Q: The binder covers a run of strands and neighbouring loops on an M23B family peptidase from Gammaproteobacteria. It is an 83-residue minibinder.

The target: MAPRGSRFHRGLDIACYAGSEVYSVSAGIVTKIGYPYDPRHPIKGKLRYVEVQDGDGMRSRYFYVSPLVEVGDVVRRRELIGVTQGLINIYPGITDHFHFEVKSERGQFLNPHDYLDKKGVGY

The starting binder: NLSQEEREEAFSIAVLALALKARNTGDPKVLLKLIRFIKKQAPKFSKSVVLAAIGRAIAMLARPRNGAADDDDGYSSSSSSSQ

A model of the two together, with the target as the first chain:
């Protein structure tokens, strides 16, 4: 699909029901469980992301995911890492999804479709 | 073949895991464990695989544990067109 928003290579929104299971695209190490927004925000501050770094040093991030893993955990490809959080109650009119980004070891955003294809992940 | 690639991947990830732990704990014993692990495993892999893993470990150890580099996290990728 031609990317909506186009040349933005920061990430990919994947539509899903809240509470959907999220599996790691790659084997790797959980390097961070962070916050997309200021954690002091009474609503948005509950949103989280999980970061996994693979053996090539690439870092994938799964936004709007309640983690089932901890920093330091080694995960396999297709290992369950979390469940999606609901967005409808936070942003009226938005579709529930999680957001997926990939960066190089040096922090450059990569095309997430290319990464998913490389790791053998189909939708 | 694919199993050799899986062994290289596992080695690279294990090195990263030890480097992350050494960074997060600041414990010199964990750093020593990382070094010993690399030395024990290195003969099983090509020099390029080992050097790449060492490079990633050094990069991991050199980065602040949290905070200082996090402002590049891309919070609002969907709202980048606003303002």
């Amino acid at each position: 699909m031609a990317p909506r928003g186009s040349r933005f290579h920061r990430g990919l929104d994947i539509a899903c029901y809240a509470g959907s299971e999220v599996y790691s695209v790659s084997a790797g190490i959980v390097t961070k469980i962070g916050y997309p927004y200021d954690p002091r925000h009474p609503i948005k501050g509950k949103l989280r992301y999980v970061e996994v770094q693979d053996g090539d040093g690439m870092r994938s991030r799964y936004f709007y995911v309640s983690p089932l893993v901890e920093v330091g955990d080694v995960v396999r490809r297709r290992e369950l890492i979390g469940v999606t959080q609901g967005l409808i109650n936070i942003y009226p009119g938005i579709t529930d999804h999680f957001h997926f980004e990939v960066k190089s070891e040096r922090g450059q955003f990569l095309n997430p479709h290319d990464y998913l294809d490389k790791k053998g992940v189909g939708y | 073949n694919l199993s050799q690639e899986e062994r290289e991947e596992a080695f690279s990830i294990a090195v990263l895991a030890l480097a992350l732990k050494a960074r997060n704990t600041g414990d010199p014993k964990v750093l020593l464990k990382l070094i010993r692990f690399i030395k024990k495993q290195a003969p099983k892999f090509s020099k390029s695989v080992v050097l790449a893993a060492i490079g990633r470990a050094i990069a991991m150890l050199a980065r602040p544990r949290n905070g200082a580099a996090d402002d590049d996290d891309g919070y609002s990728s969907s709202s980048s067109s606003s303002q």

What meets that surface?

A: On the binder's first helix, I13, L16, A17 and L20 cover a largely nonpolar patch around target A27, G28, I29 and T31. Binder R56, on the third helix, reaches target G55, D56 and E105. An acidic binder loop pairs with target K32, R61 and K103, and binder Y75 rests against target Y35 and Y37. All structures here are computed models, and all binding outcomes are predictions from them, not measurements.

Q: Each design changes the parent, the best binder so far. Would L16V/Y75P bind any differently from it?

A: Yes, more weakly, by prediction. The shorter helical V16 keeps target I29 but loses Q53. In the loop, P75 keeps target Y37 and trades Y35 for F63 and H99, and the binder shifts. Either smaller side chain could be responsible.

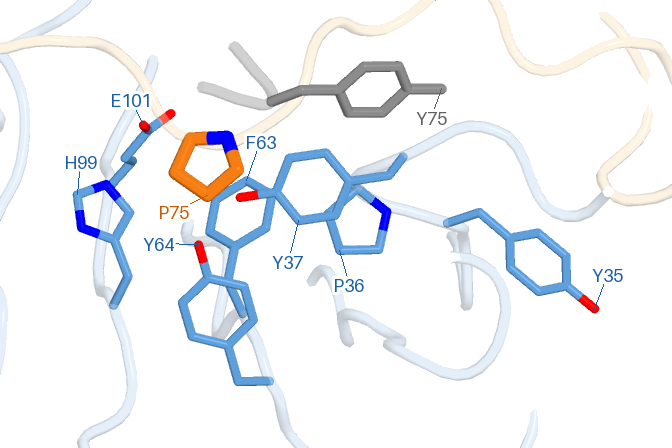
Y75P near target Y35, Y37, F63 and H99, with the old side chain gray, the new one orange and target residues blue. Throughout, dashed lines are the polar contacts of just the one model drawn; a bond that most other predictions lack is treated as absent in the text.

Q: Compare S80F with the parent: which binds more tightly?

A: Neither; the models look equivalent. Binder S80, in the tail, has no lasting contact. F80 hydrogen-bonds to target R40 through its backbone, which needs no aromatic ring.

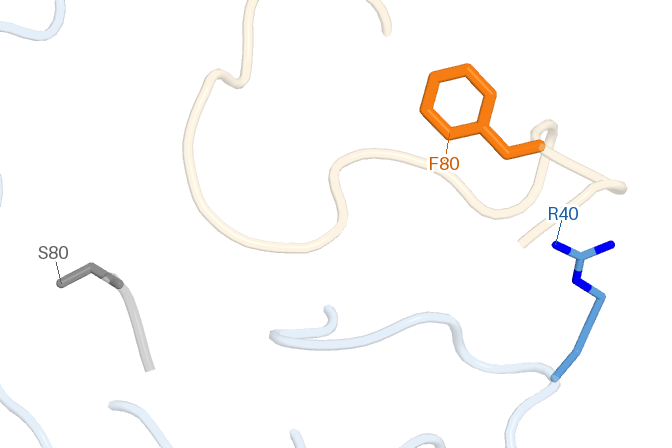
S80F beside target R40.

Q: What's the binding outcome of I13Y/R56S/S77T?

A: A large predicted reduction, with no reliable placement of the binder. Tyrosine may be too bulky for the spot I13 fills against target A27, G28 and V74, and serine may be too short to replace R56's hydrogen bond to target G55. Binder S77 has no stable partner to lose.

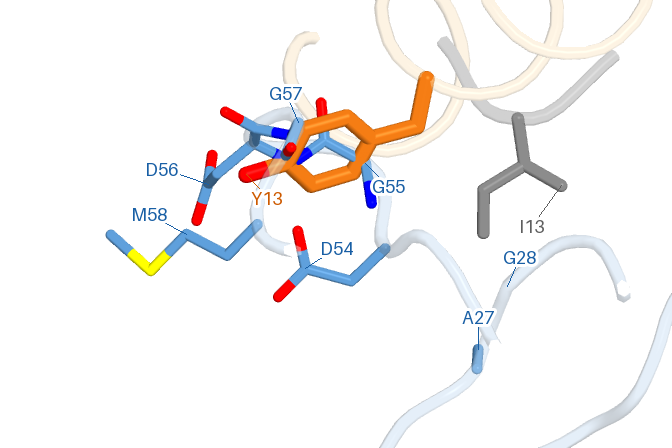
I13Y overlaid on the parent's pose, near target A27, G28 and G55.

Q: How should R23K/Y75F/S80F rank against the parent?

A: Above it in predicted binding, so it becomes the parent. Binder position 23 stays out of contact. Without the hydroxyl, F75 moves from target Y35 and Y37 to Y37, D38 and P39, while binder F80 grazes target D38, P39 and R40. Since S80F alone is neutral, the ring's new seat at 75 is a plausible cause, though unproven.

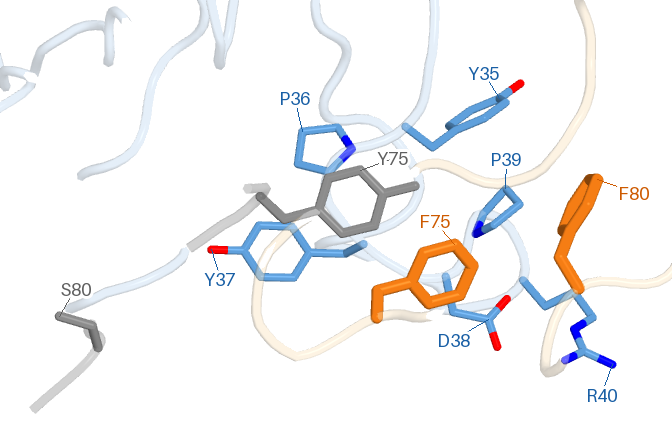
Y75F and S80F along the target loop from Y35 to R40.

Q: If you tried D72V, what would you anticipate?

A: A predicted decline. In this parent, loop residue D72 has no persistent partner, and V72 only brushes target Y35. The contacts don't explain the loss, though removing negative charge near a basic surface might matter.

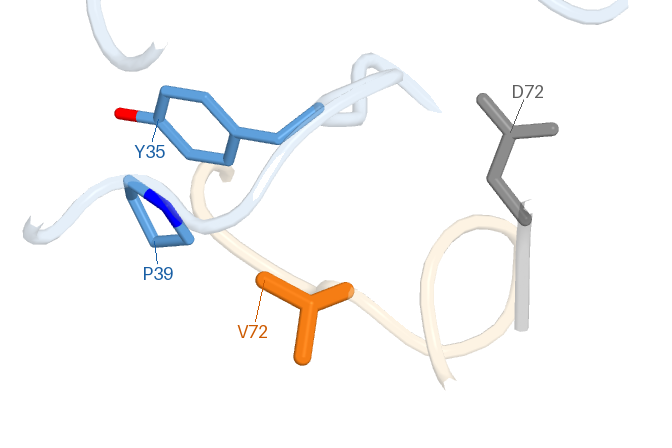
D72V near target Y35 and P39.

Q: Would R63D bind any differently?

A: No, essentially the same in the models. Binder R63, just past the third helix, forms a salt bridge with target E51 but sits near the like charges of target R59 and R61. D63 merely grazes target R59, so lost attraction and relieved repulsion may cancel. The binder also shifts, its R56 gaining a salt bridge to target E105 and its L20 leaving target T31. The parent stays.

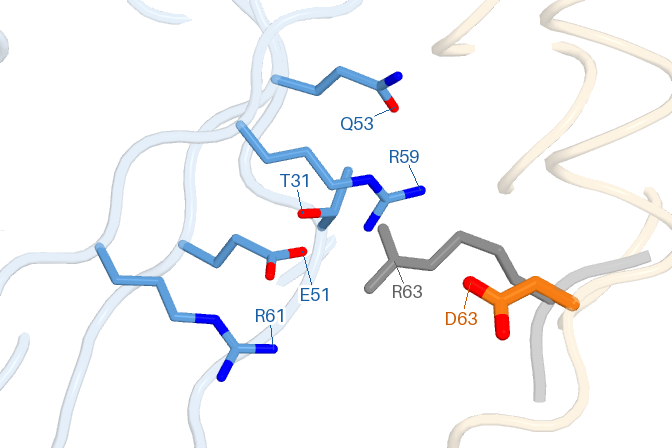
R63D among target E51, R59 and R61.

Q: Which binds more tightly, I13V/M60I/D70E or the parent?

A: The parent, by a wide predicted margin; the variant has no dependable pose. Binder M60 only skims target T31 and Q53, and binder D70 skims target K32. I13 has the firmest contacts of the three, so valine may underfill its site, but that change isn't isolated.

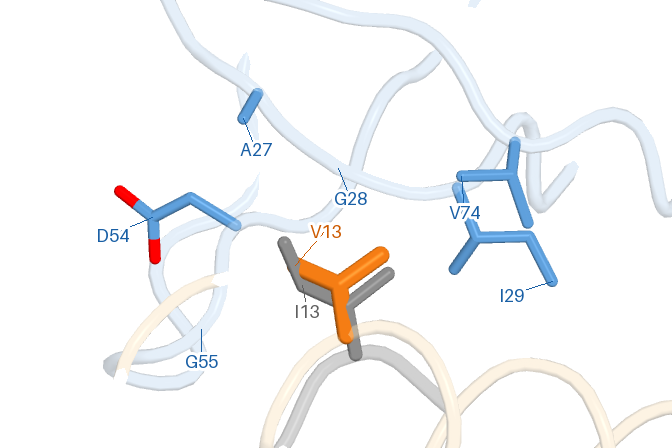
I13V facing target A27, G28 and V74.

Q: What's the outcome of R63Y/A69G?

A: A reduction in modelled binding. Y63 gives up the bridge to target E51 and finds no replacement, binder position 69 has no regular contact either way, and the pose moves. R63D loses that bridge without penalty, so tyrosine's bulk or a looser loop from glycine may matter more.

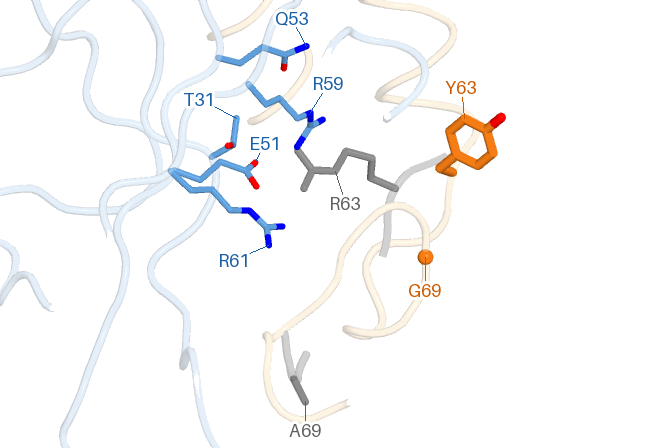
R63Y/A69G, with target E51, Q53, R59 and R61.

Q: How should L20N/F80L rank?

A: Far below the parent, by prediction, with no trustworthy pose. Binder L20 lies against target T31, whereas binder F80 contacts the target only lightly. A polar amide at the end of the helix's nonpolar face is the likelier problem.

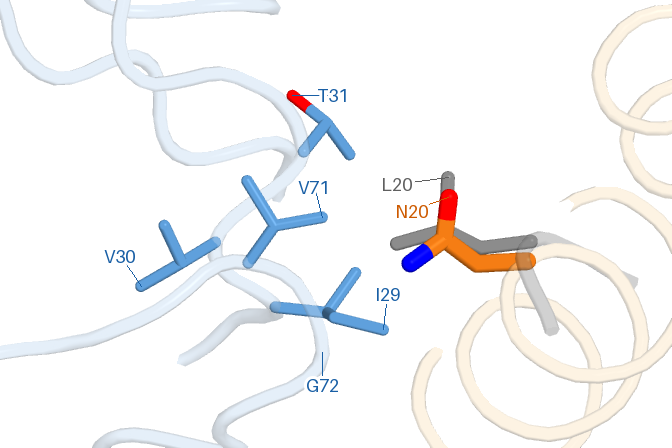
L20N near target I29, V30 and T31.

Q: What would you anticipate from E9M?

A: A decline in computed binding. On the first helix, E9 grazes target A27; M9 grazes target A27 and G55, and the binder shifts. These faint contacts offer no clear explanation.

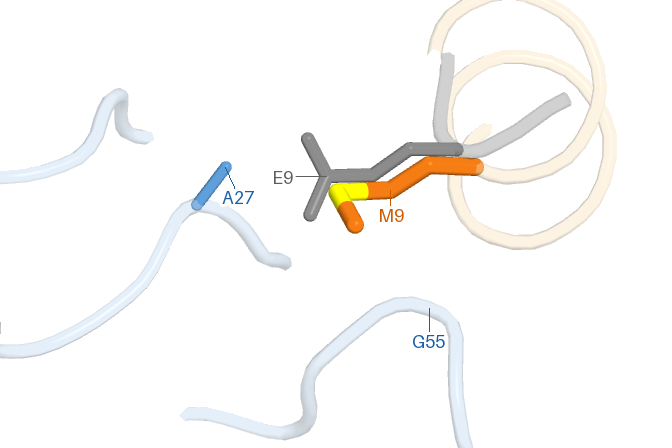
E9M beside target A27 and G55.

Q: Would R56H bind any differently?

A: Yes, it is predicted to bind more strongly, and it becomes the parent. Binder R56 hydrogen-bonds to the backbone of target G55 and leans on target D56 and E105. H56 keeps those two neighbours, adds target G57, and hydrogen-bonds to both the target D56 backbone and E105. A compact ring with two polar nitrogens seems to fit this acidic corner better than a long, flexible chain.

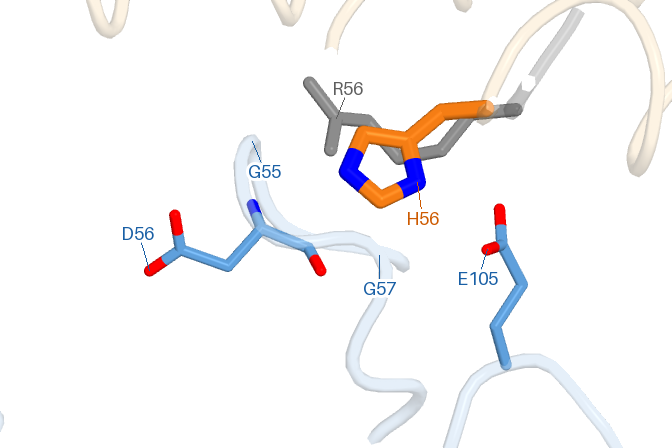
R56H with target G55, D56, G57 and E105.

Q: Compare I13L/L20Y/H56N with the parent: which binds more tightly?

A: The parent, by far, in the predictions; the variant cannot be placed with confidence. Three contact points change together: I13 against target A27, G28 and V74, L20 against target I29 and T31, and the hydrogen-bonding H56. Different branching, extra bulk or shorter reach could each spoil the fit.

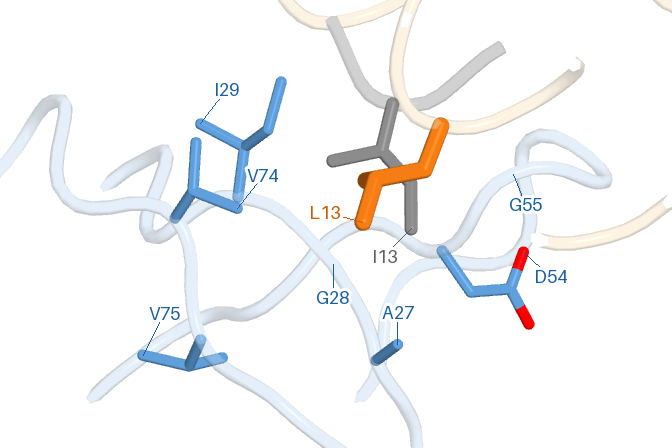
I13L near target A27, G28, I29 and V74.

Q: What's the outcome of S79D?

A: No meaningful predicted shift, so the parent stays. In the tail, S79 just brushes target R40, and D79 forms no lasting contact. An acid near an arginine doesn't guarantee a salt bridge.

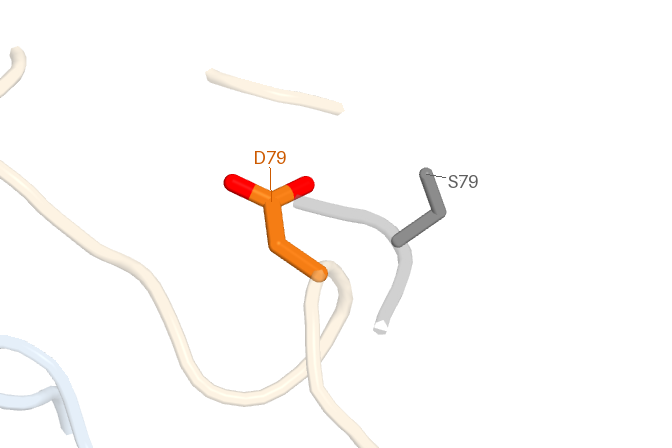
S79D, with no target residue close enough to draw.

Q: How should L16I/L20K rank?

A: Far below the parent in predicted binding, with no credible pose. Both binder leucines touch target I29, with L16 also reaching target Q53 and L20 target T31. Lysine brings charge to this nonpolar contact and isoleucine branches closer to the helix backbone; either could disrupt it.

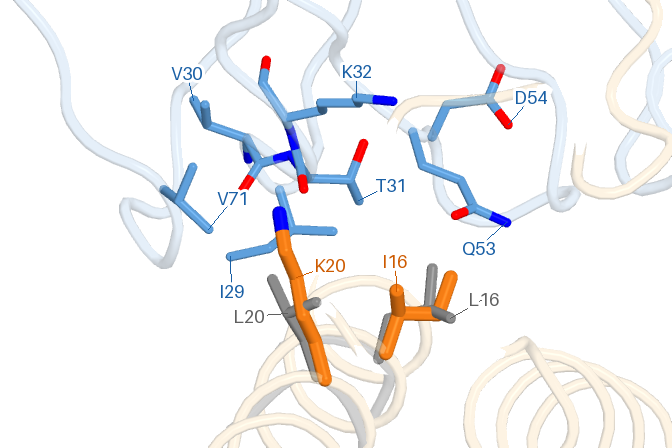
L16I/L20K overlaid on the parent's pose, near target I29, T31 and Q53.

Q: If you tried D70E/G74S, what would you anticipate?

A: Essentially no change in the prediction, and the parent stays. Binder D70 has no steady partner here, and E70 only skims target K32 and Y49. Binder G74 lightly meets target Y35, P36, Y49 and R61, whereas S74 hydrogen-bonds to target E101 and touches F109. The pose shifts and binder F75 gains target P36, so the loop appears to trade one arrangement for an equally good one.

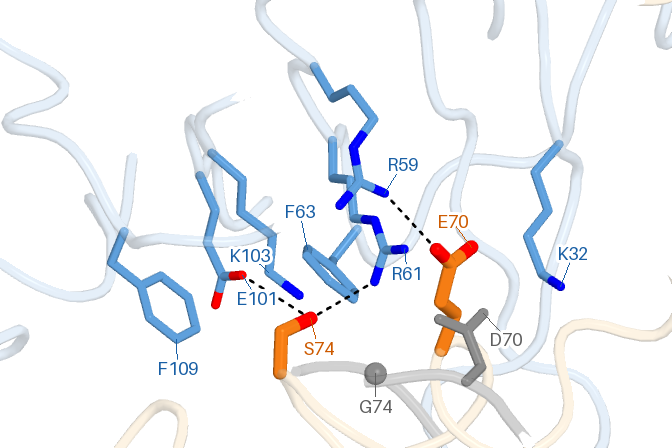
D70E/G74S, with target K32, E101 and F109.

Q: Would A17I/L20A/F80Y bind any differently?

A: Yes, far more weakly, by prediction, and its placement is uncertain. Isoleucine may crowd target I29 where binder A17 fits, while alanine may leave a gap where L20 covers target I29 and T31. Binder F80, against target R40 in this parent, also gains a hydroxyl, so the effects can't be separated.

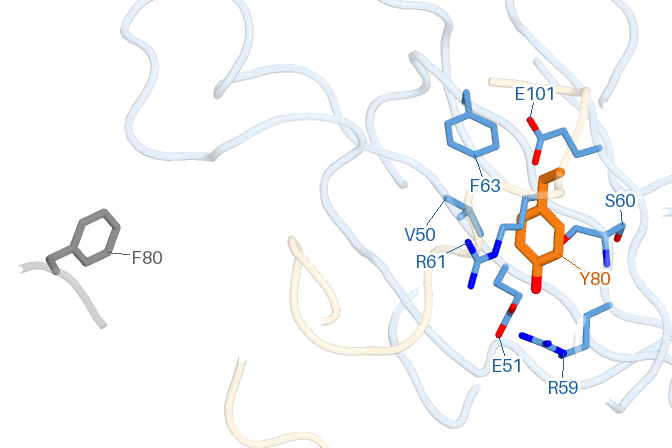
F80Y overlaid on the parent's pose, near target E51, R59, R61 and F63.

Q: Which binds more tightly, D72N/G74Y or the parent?

A: The variant, according to the models, and it is carried forward. In this parent, binder D72 forms salt bridges with target R59, R61 and K103; N72 keeps none. But Y74 replaces glycine's glancing contacts with a ring set against target Y35, Y37, D38 and P39. As the pose shifts, binder F75 leaves target D38 and P39 for P36, adding a backbone-to-backbone hydrogen bond, and binder D71's backbone bonds to target K32. The aromatic contacts plausibly outweigh the lost bridges, though neither change appears alone.

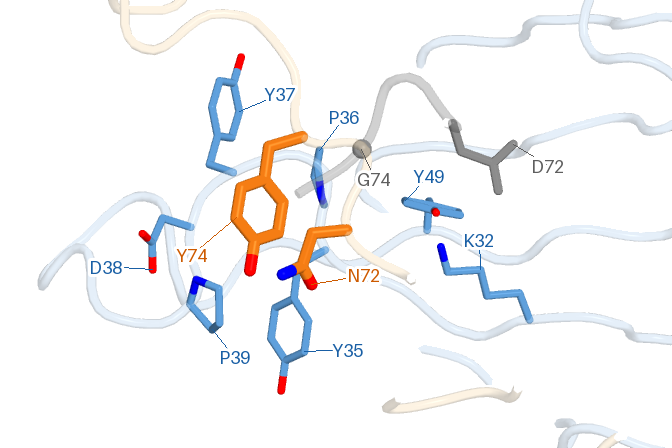
D72N/G74Y beside target K32 and the loop from Y35 to P39.

Q: Which design is best overall?

A: That one, carrying R23K/R56H/D72N/G74Y/Y75F/S80F. It is predicted to bind far better than the start, with a confidently modelled interface.

Its sequence: NLSQEEREEAFSIAVLALALKAKNTGDPKVLLKLIRFIKKQAPKFSKSVVLAAIGHAIAMLARPRNGAADDNDYFSSSSFSSQ

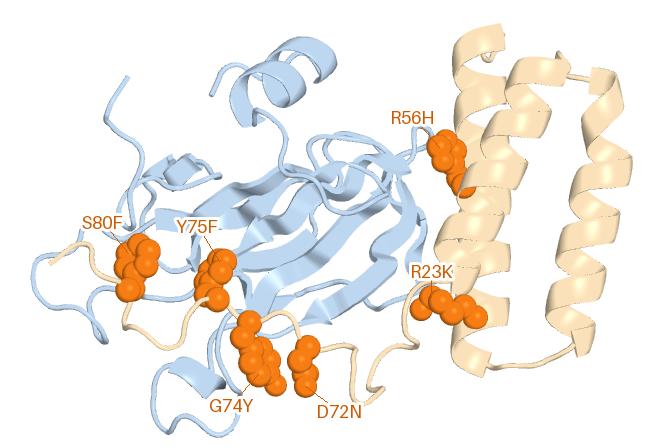
The final complex, with the target pale blue, the binder pale orange and side chains that differ from the start as orange spheres.

Q: What does this target want from a binder?

A: The predictions favor keeping binder I13, L16, A17 and L20 as a close-fitting nonpolar face over the patch around target I29. Every design with a large predicted loss changes I13 or L20, always alongside something else, so resizing them or making them polar looks risky.

At binder 56 they favor histidine, hydrogen-bonding to target D56 and E105; this is the only gain traced to a single change. The best design also sets aromatic rings at binder 74 and 75 against the target loop from Y35 to P39, with F75 reaching target F63 and Y64. Binder D71 and D73 supply acids for target K32, and D73 for target R61 too.

Tail positions 79 and 80 tolerate the single changes tried, although F80 ends up against target Y91 and I94. The predictions argue against methionine at binder 9 and valine at 72, and against assuming that an extra contact means tighter binding.